Designing a minibinder against a Halobacillus nucleotidyltransferase family protein

The binder covers two neighbouring surfaces of this Halobacillus nucleotidyltransferase family protein: an exposed helix rich in lysine and arginine, and a region where strands and loops present charged and aromatic side chains. The 63-residue binder starts with its two helices against the first and a long, acidic N-terminal loop reaching across to the second. All structures and binding effects here come from computation, and none has been measured.

Target sequence: MTNLENELIEIIQAHPYIQQLFDATDHYIDDYYTGAGVITQTVWNKLYDFDFTYGINDAGIIYFNSLEQPSRELERIKETKIRKALPHFPFEIDLTNEALVHHWYEQKFNKKIAAYRSAEEAIETWPTTASAIGVKRVDGEYKIYAPFGLQDLFKGIVRPNKALVPEHVYKSKAVKWKTRWPGLTVLEWSV

Starting binder: GDDDDDSDDFGLRPDDEDERVDNDEEFLARTIRFLAKGNHSPADAILVIEFAIDTLEEMEAAQ

Each mutant is compared with the parent sequence, meaning the best design up to that point.

1. G11->P/F27->L is predicted to be beneficial for binding. In the binder's loop, P11 brushes target I62 as well as T96, while in helix 1 the leucine gives up the phenylalanine's packing on target R76. Binder D8 gains a hydrogen bond to target W177. Proline may help by stiffening the loop, though the two replacements cannot be separated. Both are carried forward.

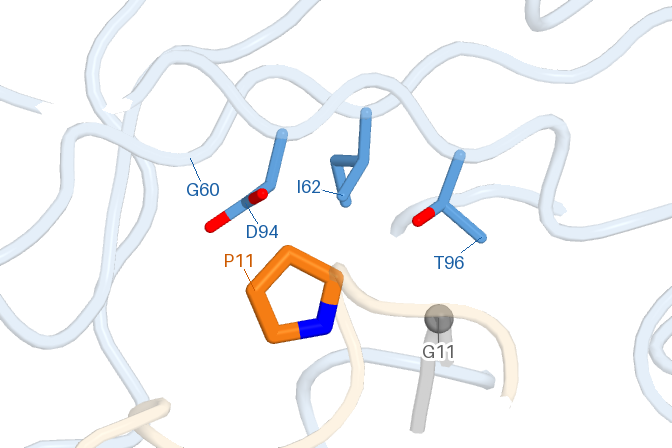
G11->P near target G60, I62, D94 and T96, with the old side chain gray, the new one orange and target residues blue. The close-ups each come from a single predicted structure, whose polar contacts are dashed; only those that persist from model to model count as bonds in the text.

2. The binder bearing P14->I/E50->T is predicted to perform like the parent sequence. Isoleucine lies against target W104 just as proline does. In helix 2, T50 turns a glancing contact with target K81 into a hydrogen bond, but binder N39 loses its backbone bond to target Q69. The changes may simply cancel, and the parent stays.

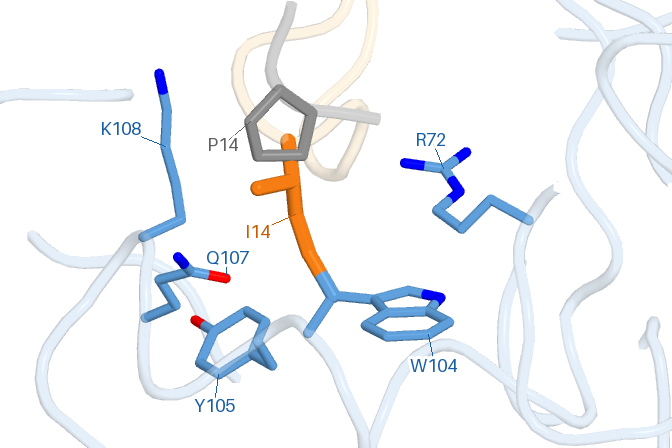
P14->I with target R72, W104, Y105, Q107 and K108.

3. The D44->N/E58->N mutant is expected to engage the target about as strongly as the parent sequence. Both replacements remove acids from helix 2. N44 hydrogen-bonds to target E68, where the aspartate faces a like charge, and still rests on target L74. N58, however, forfeits a salt bridge with target K84, plausibly offsetting that relief. Neither is kept.

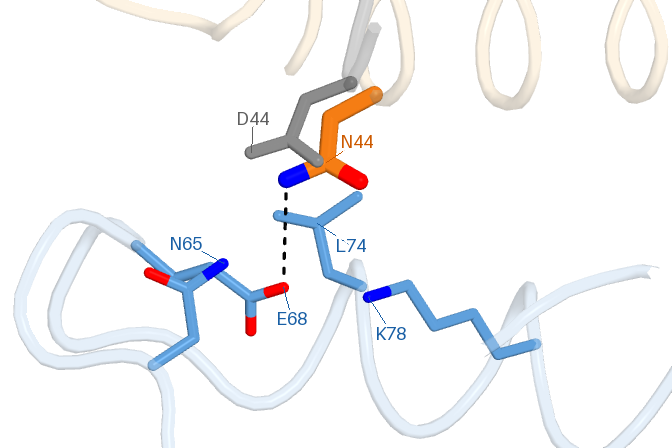
D44->N beside target N65, E68, L74 and K78.

4. With D8->E/R13->M/F51->K, the predicted interaction is strongly disfavoured, and no reliable pose emerges. In the parent, loop residue D8 hydrogen-bonds to target Q41 and W177, R13 sits near target R72, and F51 in helix 2 covers target I77, T80 and K81. A longer acid may overshoot its partners, and lysine seems ill suited to a nonpolar patch beside another lysine, but any of the replacements could be responsible.

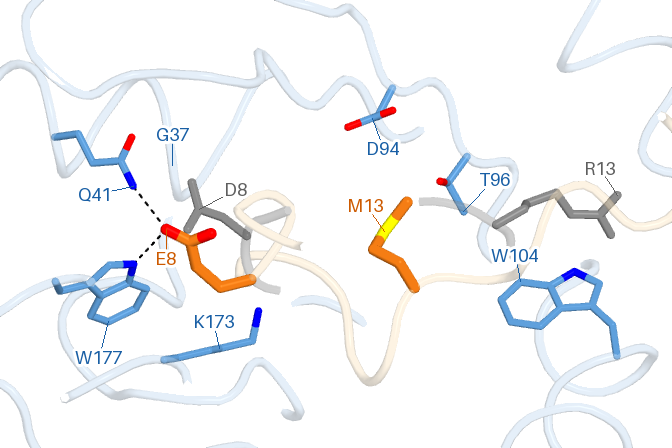
D8->E and R13->M among target G37, Q41, D94, T96, W104, K173 and W177.

5. If D8->N/E19->Q/H40->A is introduced, binding is predicted to weaken. Each of these loop replacements surrenders a polar interaction. N8 trades the bonds to target Q41 and W177 for a backbone bond to K173, Q19 still touches target R76 but cannot form the salt bridge, and A40 loses the hydrogen bond to target Q69. The pose also shifts, drawing binder F10 off target P127 and V165.

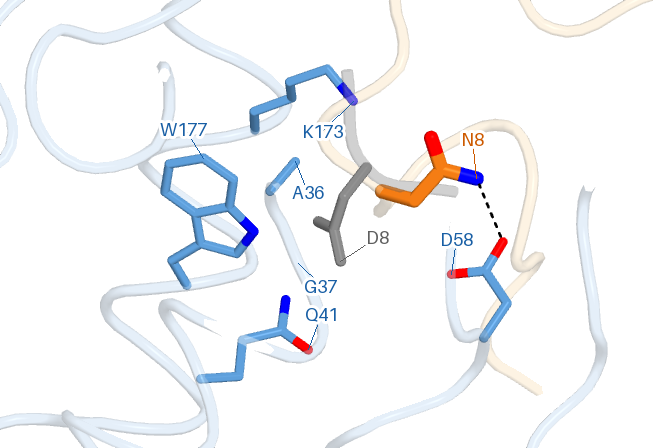
D8->N with target A36, G37, Q41, D58, K173 and W177.

6. R30->E/G38->N is very harmful to predicted binding, leaving the binder without a dependable placement. The parent's R30, in helix 1, forms a salt bridge with target E73, so glutamate would presumably substitute repulsion for attraction. Binder G38 bonds to target Q69 through its backbone, and that loop may need glycine's conformational freedom. Either could account for the loss.

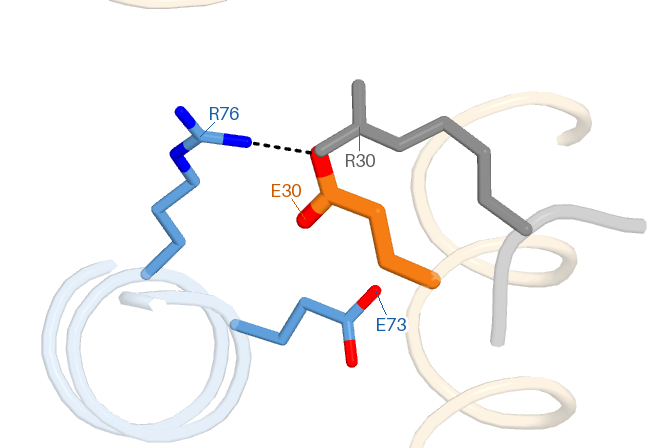
R30->E next to target E73 and R76.

7. The binder bearing F10->Y/R13->H/N39->Q performs much like the parent sequence in the prediction. Y10 keeps target W126 but leaves P127 and V165, and the backbone bonds from binder positions 38 and 39 to target Q69 disappear. In return, H13 packs on target R72 and W104 without arginine's like charge, and binder R20 pairs with target E79. The parent is retained.

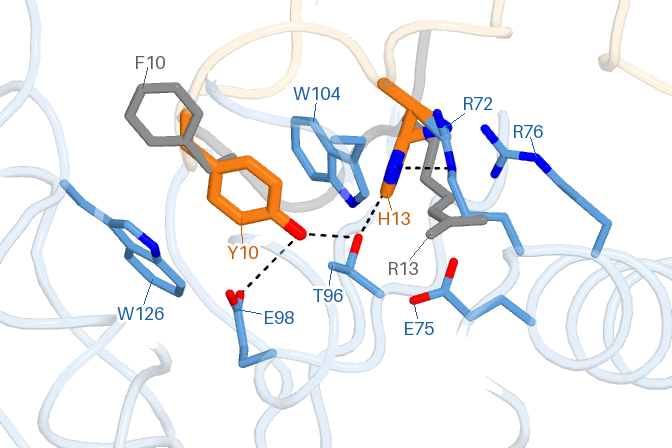
F10->Y and R13->H with target R72, E75, R76, T96, E98, W104 and W126.

8. The D5->R/D44->E mutant is expected to engage the target less strongly than the parent sequence, and its pose is uncertain. Binder D5 makes a backbone bond to target K176, so arginine would bring positive charge to an already basic spot. E44 preserves the negative charge near target E68 and lengthens its reach. Both are plausible liabilities.

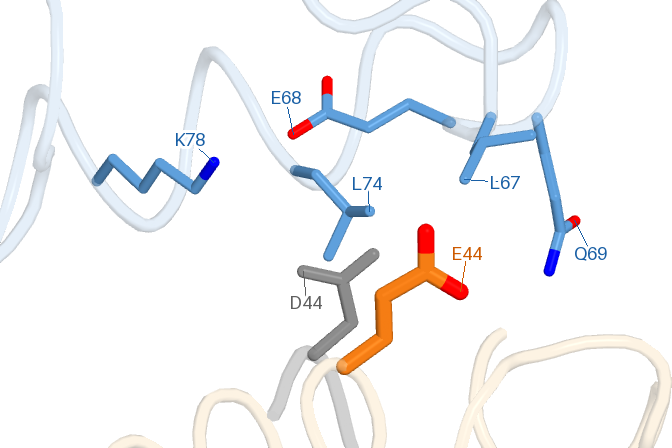
D44->E near target L67, E68, Q69, L74 and K78.

9. With D6->Y/D9->N, the modelled interaction is essentially unaffected. In the loop, Y6 exchanges a salt bridge with target R180 for packing on F109, V165, V169 and K173, and N9 adds target W126 to its contact with A36. Binder D8 loses its bond to target W177. The new packing apparently only repays the lost polar contacts, and the parent stands.

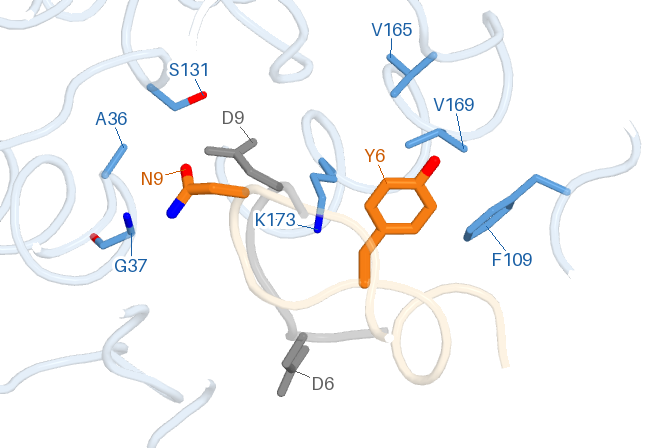
D9->N and D6->Y with target A36, G37, F109, S131, V165, V169 and K173.

10. If D18->V/F51->I/D54->E is introduced, binding is predicted to improve. The parent's D18 has no lasting partner, whereas V18 lies along target R72, E73 and R76 and bonds to R76 through its backbone; long charged side chains offer useful nonpolar stems. In helix 2, I51 keeps target I77 and K81 while exchanging T80 for Y28. The longer E54 retains the salt bridge to target K81 and also hydrogen-bonds to Y28. These gains seem to outweigh some lost packing by binder L47 and V48, and all three replacements enter the parent sequence.

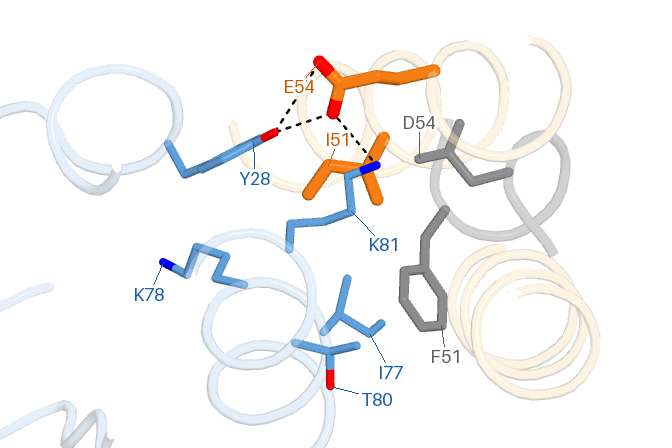
F51->I and D54->E against target Y28, I77, K78, T80 and K81.

11. D9->R/P14->K/P42->E/D44->T is beneficial for predicted binding. Binder D9, as now modelled, sits uncomfortably near target D58 and D94. Arginine instead forms a salt bridge with D94, a hydrogen bond to T96 and a backbone bond to K173. T44 removes the like charge near target E68 but makes only light contact, K14 gives up packing on target W104, and position 42 stays clear of the target. The charge reversal at 9 is the most persuasive explanation, although it is not isolated. All four are carried forward.

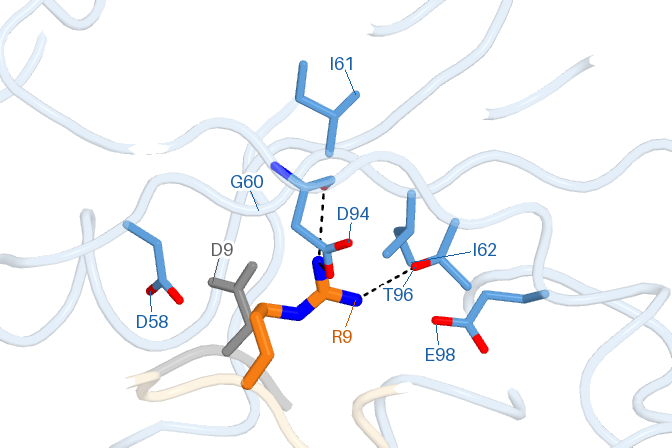
D9->R with target D58, G60, I61, I62, D94, T96 and E98.

12. The binder bearing F10->I/R13->F/R20->K/E54->Y is predicted to fall far short of the parent sequence, with no trustworthy pose. The parent's F10 now occupies a hydrophobic pocket formed by target Y105, F109, P127, L164, V165, P166 and V169, which isoleucine may fill poorly. Also at stake are R13's packing on target R72 and W104, R20's salt bridge with target E92, and E54's bonds to target Y28 and K81, so the cause remains open.

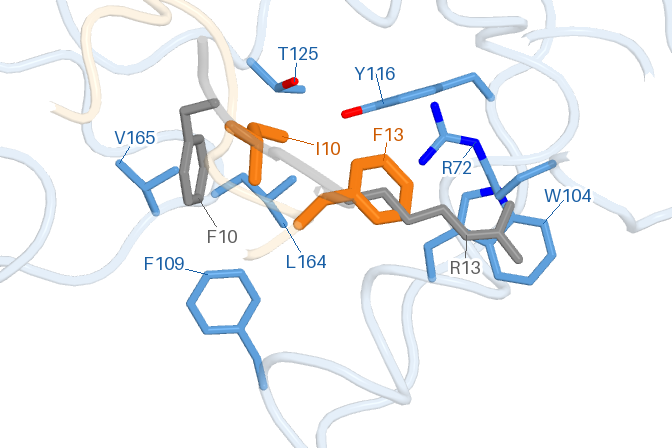
F10->I and R13->F with target R72, W104, F109, Y116, T125, L164 and V165.

13. The F10->H/N39->L mutant is computed to engage the target less strongly than the parent sequence. H10 abandons the hydrophobic pocket for target E98, and binder P11 comes off target Y105. L39 preserves the backbone bond to target Q69, so suspicion falls on histidine, which is probably too small and polar for the pocket.

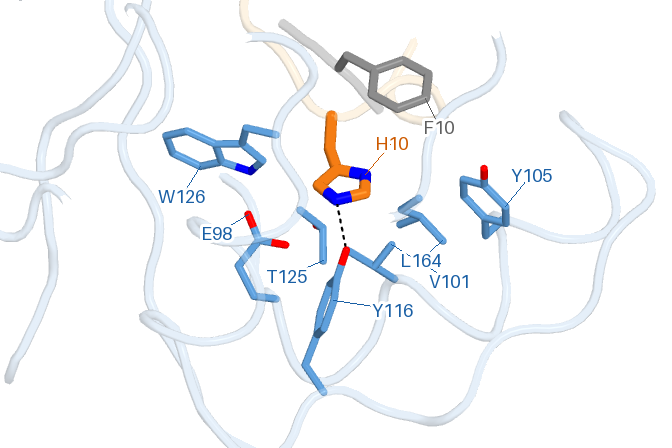
F10->H with target E98, V101, Y105, Y116, T125, W126 and L164.

14. With K14->Q/V18->Q/D24->G, the predicted interaction is disfavoured. Position 14 only grazes target K108 either way. Q18 hydrogen-bonds to target R76 but loses valine's packing on R72 and R76, and G24, in helix 1, drops a salt bridge with target K84. Those losses appear to exceed the gain of a salt bridge between binder R13 and target E75.

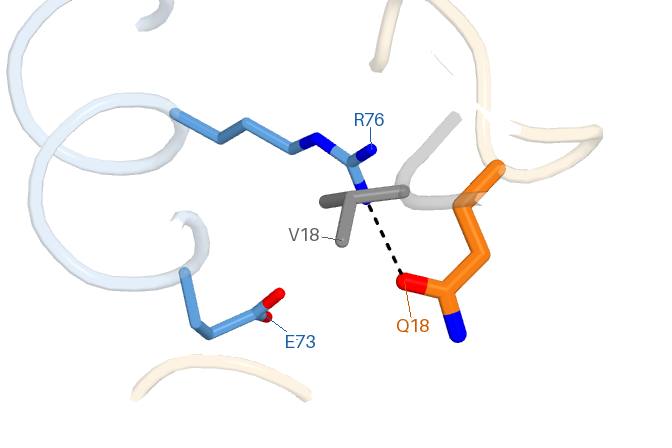
V18->Q near target E73 and R76, with the old binder laid onto the new pose.

15. If R9->Y/D15->E/L47->F/E58->Y is introduced, binding is predicted to weaken sharply, and the binder cannot be placed with confidence. The tyrosines cannot reproduce the salt bridges from R9 to target D94 or from E58 to target K81 and K84. Binder D15, paired with target K108, and L47, resting on target K78, both grow larger. Lost charge pairing is a reasonable guess, though crowding could contribute.

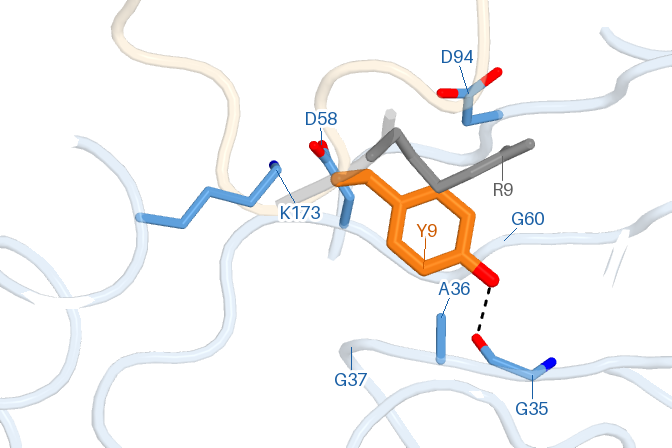
R9->Y with target G35, A36, G37, D58, G60, D94 and K173.

16. R13->N/L27->M is predicted to be harmful. N13 keeps target W104 and makes backbone bonds to R72 and R76, but binder V18 loses its own bond to R76, and binder D8 and R20 lose salt bridges with target K176 and E92. The parent's L27 by now lies on target I77, T80, K81 and K84; methionine misses K84. The cost seems spread across the interface.

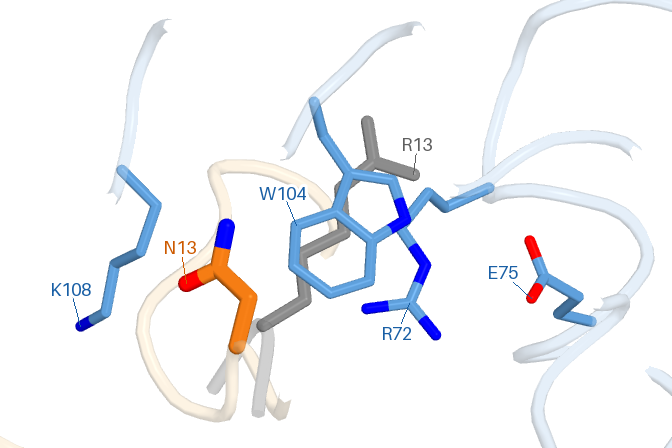
R13->N with target R72, E75, W104 and K108.

17. The binder bearing L12->M/L27->V/E58->D is expected to underperform the parent sequence. M12 keeps the backbone bond to target K108, but the other replacements shorten side chains. V27 loses target I77 and only skims T80, K81 and K84, while D58 in helix 2 reaches target K81 but not K84. Binder V18 and V21 also loosen their hold, suggesting a poorer fit along the target helix.

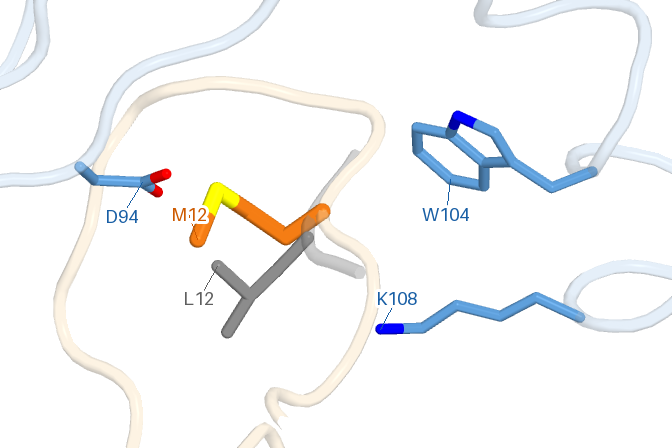
L12->M with target D94, W104 and K108.

18. The R20->P/V21->P mutant is predicted to engage the target more strongly than the parent sequence. P20 sacrifices a salt bridge with target E92, but escapes the like charge of R83 and packs on R76. P21 stays on target T80 while losing a backbone bond to R83. The contacts alone do not clearly explain the gain; consecutive prolines may preshape the loop leading into helix 1. Both are kept.

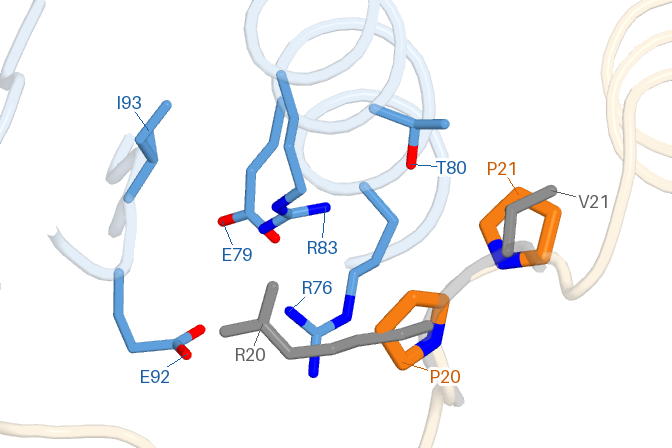
R20->P and V21->P with target R76, E79, T80, R83, E92 and I93.

This last mutant is the overall best. It combines the replacements from mutants 1, 10, 11 and 18, has a confidently modelled interface, and is predicted to bind far better than the starting design.

Final binder: GDDDDDSDRFPLRKDDEVEPPDNDEELLARTIRFLAKGNHSEATAILVIEIAIETLEEMEAAQ

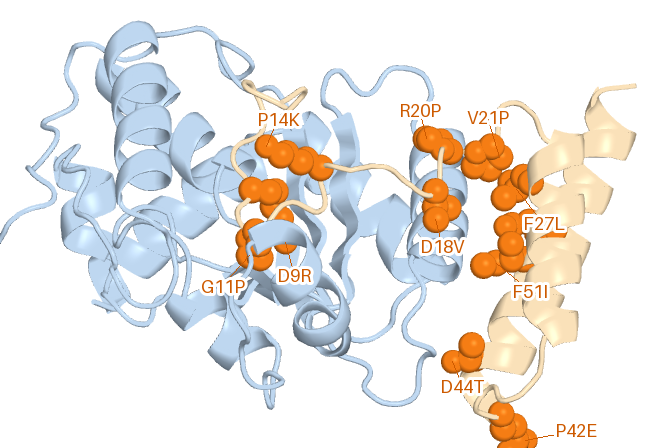
The whole final complex, with the target pale blue, the binder pale orange and side chains that differ from the start shown as orange spheres.

Since the replacements always come in groups, the preferences at individual positions are inferences. In the binder's loop, the predictions favor aspartate at 8, bonding to target Q41, W177 and K176, then arginine at 9 to meet the target acids D94 and E98. Phenylalanine at 10 fills the pocket around target Y105, F109 and V165, with proline at 11 lying on target W104, Y105 and F109. Tyrosine at 10 is tolerated in an earlier parent, whereas histidine and isoleucine appear only in mutants with weaker predicted binding.

Along the target's basic helix, the predictions favor nonpolar packing edged with complementary charges. Binder V18, P20 and P21 cover target R72, R76 and T80, while L27, F34 and I51 gather around target I77. Binder R30 pairs with target E73, and D24, E54 and E58 meet target K81 and K84, with E54 also reaching Y28. The things to avoid are acids facing target D94, E73 or E68, positive charge at binder 5 or 51, altering the aspartate at 8, and shrinking the leucine at 27.